The target is a rhodanese domain-containing protein from Sulfolobaceae: MMLITERRSPFYPNIQNVPPSVIRKLVKNKAITLIDVRQPWEYEDHHIPGSILLPLDYFKELFPLVLSKNNLVKNGVAIICEHANRSTWLVYTEPSLFKEVKVYNMLGGIELWMIMGYEIEKGMDDNGTLWYKLLTKNLG

The starting design is a minibinder of 66 residues: PFEEEEKFLEEVKKLEGDEDSGNVKETAIKIFNEIMSQDISDEEKKRKLLALKLVYKMYLELDKKQ

The two are predicted to dock like this:
């Protein structure tokens, strides 16, 4: 693929900003992995089904582990948060993390996903519970 | 002082049946060593290593149907 000049610069060739409708199609086709960078209490309150919780505080150090599992990332990953502020900051301040993977930054975040009427789950899974304990110990 | 964390690392190294996921194992070991080399408190290292363990185990569960 030649350089994509429309909504991208040569400094961010693997990052594509897309609306929730594009992400939802990609998820339904089982093409991508959703990575939620919010805090565990936000995830517990509501989250996109099947999304992996990887809080922003740990993203830089631990995302390479996600990348190492080829079947998980071969079709790309979506980075999502509540309003897309945290996800946009992440993908544009840490571009080296994304040079070997296609990254979709979901515009409008989970708020827009919900406004569009798309699938939402509530509650904490085992991974969310462990993240919650880890992050609340840091506050003590 | 890092007994639980070193036990986890040895468990990762022993998973011989996951040679097709060798990249995951190698990357987990690399991140473990990078965290241990940081100029941060033992408490901060332990928190990061717990997070590493969580993410590592999460990916094992995503691939397996029990």
């Amino acid at each position: 693929m030649m350089l994509i000049t429309e909504r991208r610069s040569p400094f961010y060739p693997n990052i594509q900003n897309v609306p929730p409708s594009v992400i939802r199609k990609l998820v339904k086709n089982k093409a991508i992995t959703l990575i939620d960078v919010r805090q565990p209490w936000e995830y517990e309150d509501h989250h996109i089904p099947g999304s992996i919780l990887l809080p922003l505080d740990y993203f830089k150090e631990l995302f390479p582990l996600v990348l190492s599992k080829n079947n998980l990332v071969k079709n790309g990953v979506a980075i999502i948060c509540e309003h897309a502020n945290r996800s946009t900051w992440l993908v544009y301040t840490e571009p080296s993390l994304f040079k070997e993977v296609k990254v979709y930054n979901m515009l409008g975040g989970i708020e827009l996903w919900m406004i569009m009427g798309y699938e939402i789950e509530k509650g904490m899974d085992d991974n969310g519970t462990l993240w919650y304990k880890l992050l609340t110990k840091n506050l003590g | 002082p890092f007994e639980e964390e070193e036990k986890f690392l040895e468990e990762v190294k022993k998973l011989e049946g996951d040679e097709d996921s060798g990249n995951v194992k190698e990357t987990a070991i690399k991140i473990f060593n990078e965290i241990m080399s940081q100029d941060i408190s033992d408490e901060e290292k332990k928190r990061k290593l717990l997070a590493l363990k969580l993410v590592y185990k999460m990916y094992l569960e995503l691939d397996k149907k029990q």

The site is largely helical. The target's Leu62, Leu65, Trp131 and Leu134 form a hydrophobic surface, bordered by its polar Glu61, Ser68 and Lys69. The binder's third helix lies across this surface, and its second helix meets the target from Pro64 to Lys69. All structures and outcomes here are computed, and none is measured.

Trial 1 makes the replacement L54I in the third helix, where leucine touches the target's Asn127, Leu130 and Trp131. Predicted binding is improved, and L54I is kept. Isoleucine has the same partners, while the binder's Leu62 now reaches target Leu72. Branching nearer the backbone may seat the helix better.

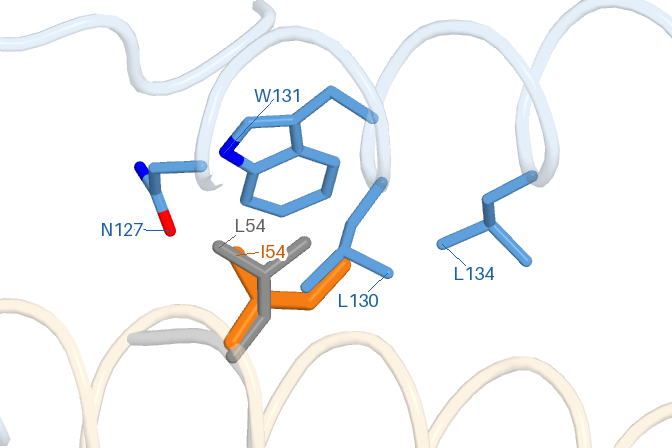
L54I, with the old side chain in gray, the new one in orange, and target Asn127, Leu130, Trp131 and Leu134 in blue. Dashes in these pictures mark polar contacts in a single prediction; only those that persist from model to model count as bonds in the text.

Trial 2 tests R47T in the same helix. Arginine lies against the target's Leu134 and Lys137 and hydrogen-bonds to the Leu134 backbone. Computed binding goes down sharply. Threonine touches target Tyr58, Leu134 and Asn138 and hydrogen-bonds to the last, but this apparently cannot replace arginine's reach and backbone bond.

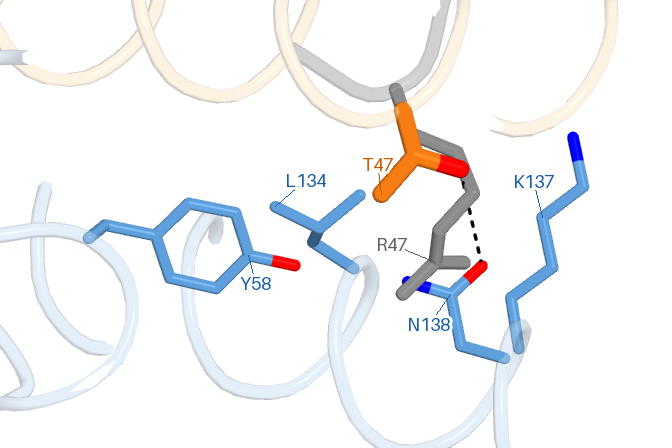
R47T beside target Tyr58, Leu134, Lys137 and Asn138.

In trial 3, N23L replaces a second-helix asparagine that rests on target Ser68. The modelled interface deteriorates greatly. Leucine finds no lasting partner, the binder shifts, and its Leu62 leaves target Leu72. A polar side chain probably suits the serine at this edge better.

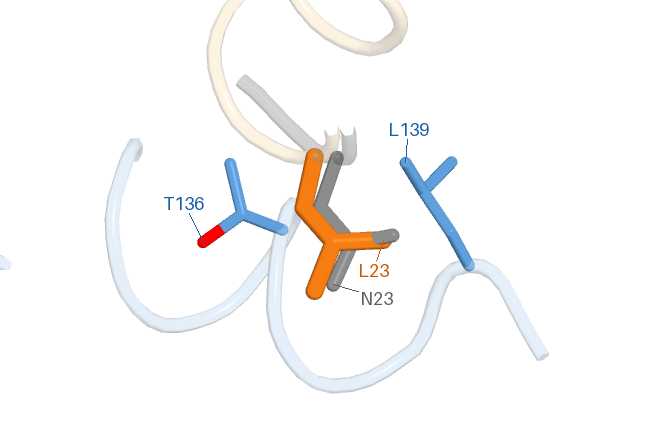
N23L, with the old binder laid onto the new pose and target Thr136 and Leu139 drawn.

Trial 4, R47L, again replaces the arginine that meets target Leu134 and Lys137. Predicted binding is much reduced. Leucine keeps only the packing against Leu134, which the binder's Ile54 now also touches. Both replacements at position 47 lose the backbone hydrogen bond and the Lys137 contact, suggesting that these matter.

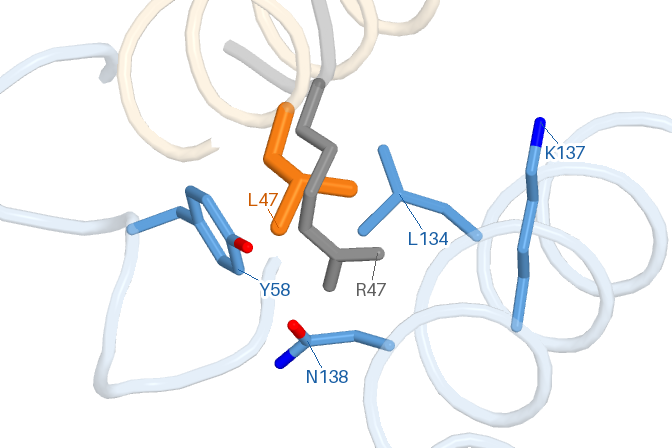
R47L among target Tyr58, Leu134, Lys137 and Asn138.

Trial 5 makes I54F, changing the isoleucine that sits against target Asn127, Leu130 and Trp131. Computed binding goes down relative to the best design so far. The ring retains only Leu130. The binder's Tyr56 gains target Leu65, but its Leu62 loses target Leu72. Phenylalanine seems too bulky to settle where leucine and isoleucine fit.

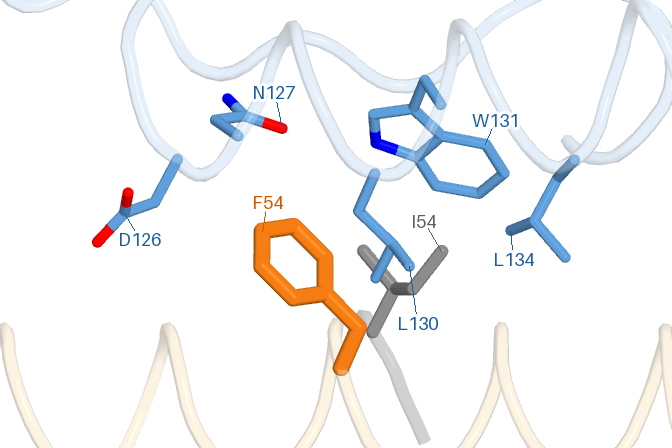
I54F with target Asp126, Asn127, Leu130, Trp131 and Leu134.

Trial 6 introduces G22M at a second-helix glycine with no stable target contact. The modelled interface improves, and G22M is carried forward. Methionine makes no stable contact either, but the binder's nearby Asp20 trades a salt bridge with target Lys69 for a hydrogen bond to target Asn71. The effect may be indirect, since methionine favors a helix more than flexible glycine does.

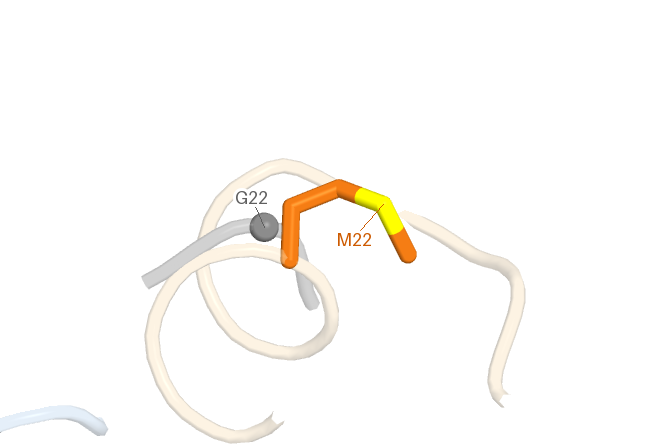
G22M, with no target residue near enough to be drawn.

Trial 7 tests V24N in the second helix, where valine touches target Ser68 and Lys69. Predicted binding is reduced. Asparagine hydrogen-bonds to the target's Ser68 and Leu65 backbone, and the binder's Asn23 swaps its packing on Ser68 for a bond to that residue's backbone. Polar groups must shed water to form such bonds, so they may not repay the lost packing.

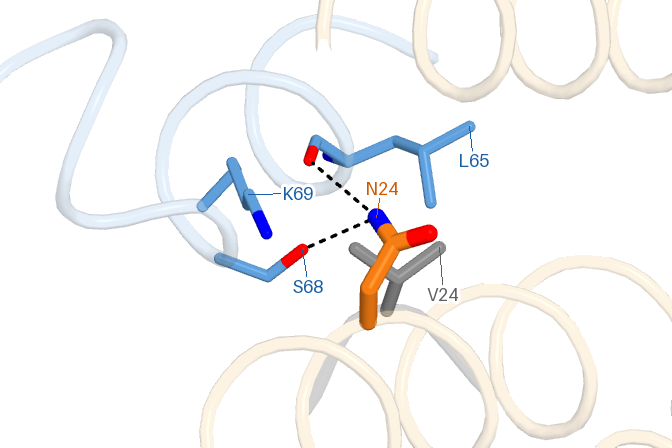
V24N next to target Leu65, Ser68 and Lys69.

In trial 8, E61D shortens a glutamate of the binder's third helix that has no regular partner on the target. Predicted binding is essentially unchanged, and glutamate stays. Aspartate also lacks a partner and carries the same charge, which likely explains the tolerance.

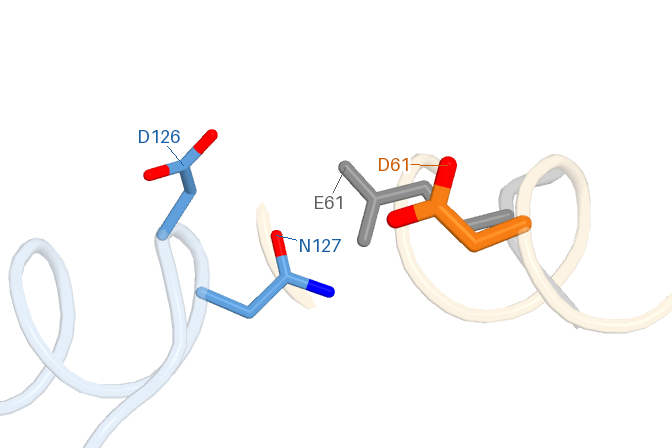
E61D near target Asp126 and Asn127.

Trial 9 makes D63L near the end of the third helix, where aspartate forms a salt bridge with target Lys69. Computed binding goes down steeply. The variant cannot be placed reliably on the target, so its contacts are unknown. Loss of the charge pair is a plausible cause.

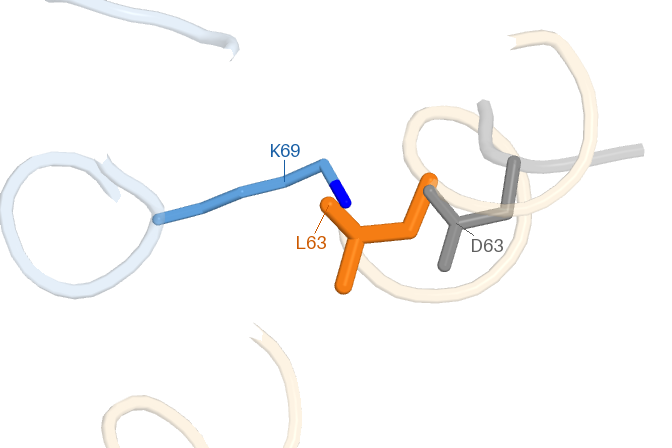
D63L laid onto the earlier design's pose, with target Lys69.

Trial 10, A28F, replaces a second-helix alanine that just grazes target Leu65. Predicted binding is greatly reduced. No dependable arrangement of the complex emerges. A large ring may crowd either Leu65 or the binder's own helices.

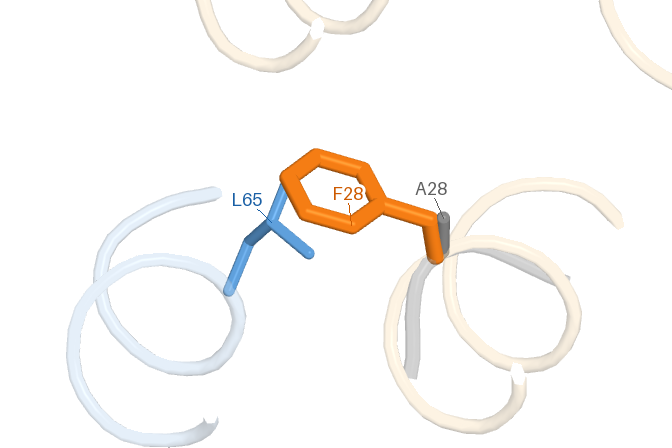
A28F superimposed on the earlier design's pose, with target Leu65.

Trial 11 tests I31Y one turn along, where isoleucine rests on target Leu65. The modelled interface deteriorates markedly. Tyrosine touches target Pro64 instead, the binder's Thr27 loses that proline, and its Gln38 loses a hydrogen bond to target Glu61. The larger, more polar side chain appears to fit poorly over Leu65 and to disturb its neighbors.

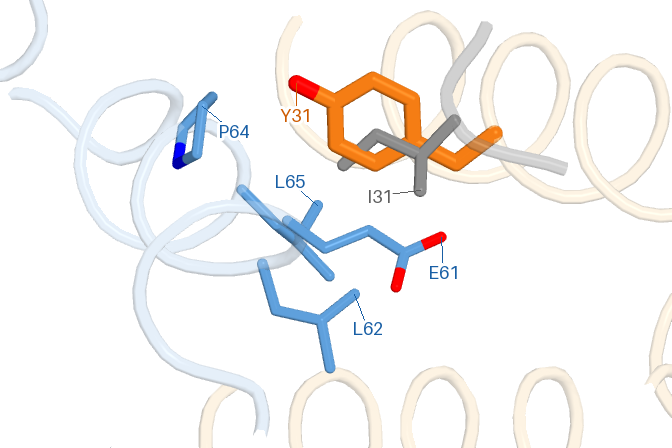
I31Y with target Glu61, Leu62, Pro64 and Leu65.

Trial 12 makes D20Y early in the second helix. Aspartate touches target Lys69 and Asn70, and hydrogen-bonds to the backbone of Asn70 and Asn71 and to the Asn71 side chain. Computed binding goes far down. Tyrosine lies against both asparagines but makes none of those bonds, which probably need a compact carboxylate.

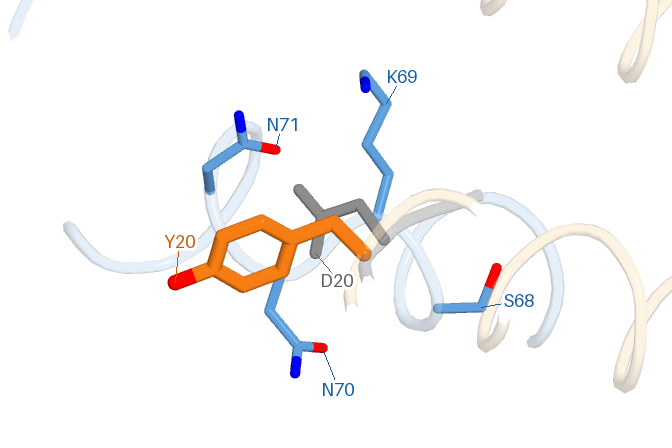
D20Y beside target Ser68, Lys69, Asn70 and Asn71.

Trial 13 returns with A28L to the alanine lightly touching target Leu65. Predicted binding is strongly reduced. As with phenylalanine, the binder's placement becomes uncertain. An aliphatic and an aromatic side chain fare alike, so size is the likely problem.

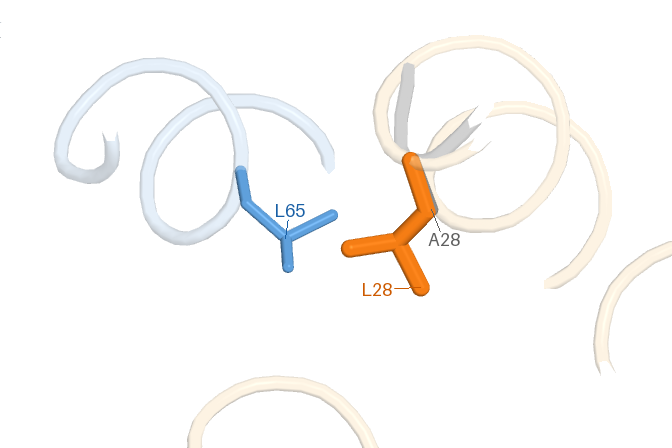
A28L laid onto the earlier design's pose, with target Leu65.

In trial 14, V24Q replaces the valine against target Ser68 and Lys69. The modelled interface deteriorates. Glutamine keeps both partners, but the binder's Asp20 loses its hydrogen bond to the side chain of target Asn71. Together with V24N, this suggests that a small nonpolar residue suits the position better than an amide.

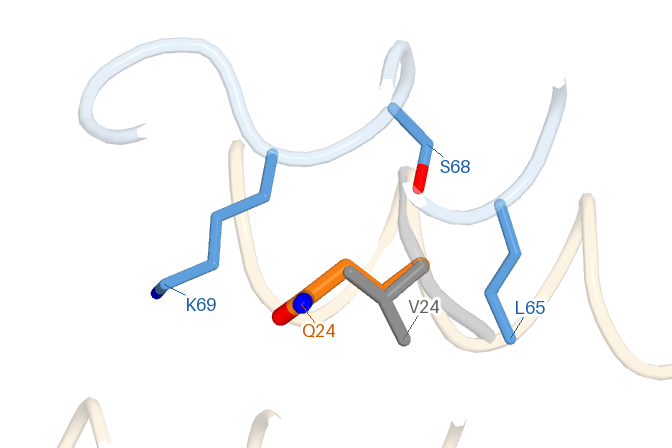
V24Q with target Leu65, Ser68 and Lys69.

Trial 15 tests Y59L in the third helix, where tyrosine touches only target Lys69 in the best design so far. Computed binding goes up, and Y59L is kept. Leucine retains Lys69 and adds target Leu65 and Val66. The binder's Asp20 gains packing on target Asn71, while its Thr27 leaves target Pro64. The smaller aliphatic side chain likely nests better against this hydrophobic stretch.

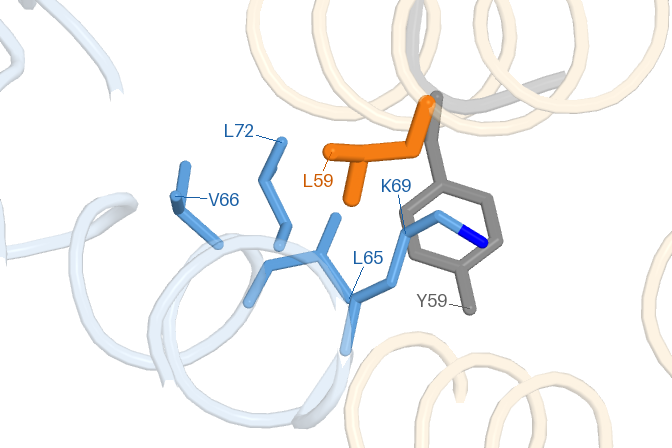
Y59L among target Leu65, Val66, Lys69 and Leu72.

Trial 16 makes T27Y at a second-helix threonine touching target Leu65 and Ser68. Computed binding stays about level, so threonine remains. Tyrosine meets the same residues, and its extra bulk seems to find room without adding anything useful.

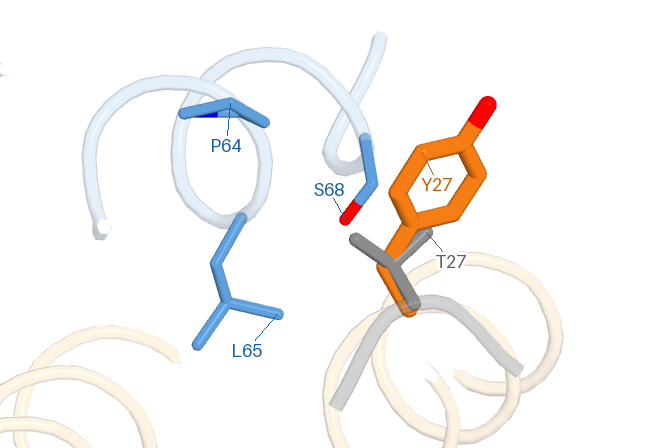
T27Y beside target Pro64, Leu65 and Ser68.

Trial 17, L52F, changes a third-helix leucine that lies against target Leu62. Predicted binding is severely reduced. The variant has no trustworthy position on the target, so contacts cannot explain the result. The space may be too snug for a rigid ring.

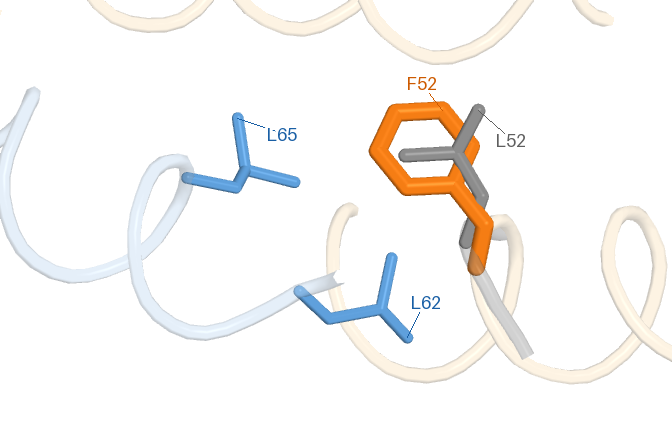
L52F superimposed on the earlier design's pose, with target Leu62 and Leu65.

The best design overall carries L54I, G22M and Y59L: PFEEEEKFLEEVKKLEGDEDSMNVKETAIKIFNEIMSQDISDEEKKRKLLALKIVYKMLLELDKKQ

Its predicted binding is greatly improved over the start, and its interface is modelled with confidence.

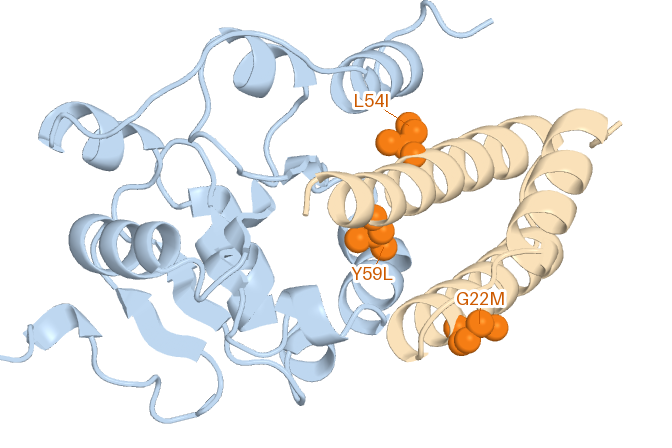
The whole final complex, with the target pale blue, the binder pale orange and the side chains that differ from the start as orange spheres.

Against this target, the predictions favor medium-sized aliphatic side chains at the center of the interface. The binder's Ile31 and Leu59 cover target Leu65, its Leu52 meets target Leu62, and its Ile54 meets target Leu130 and Trp131. An aromatic ring does worse at each of these positions, although one is tolerated at binder position 27. In the second helix, the predictions prefer a small alanine at 28, valine over an amide at 24, and methionine over glycine at 22, perhaps for helix stability.

Around that center, they favor keeping the binder's polar residues: Asp20 for the target's Asn70 and Asn71, Asn23 for its Ser68, Arg47 for the region around its Leu134, and Asp63 for its Lys69. The changes to avoid, judging by computed binding, are making these positions hydrophobic, shortening the arginine, and adding bulk where the binder faces the target's Leu62 and Leu65.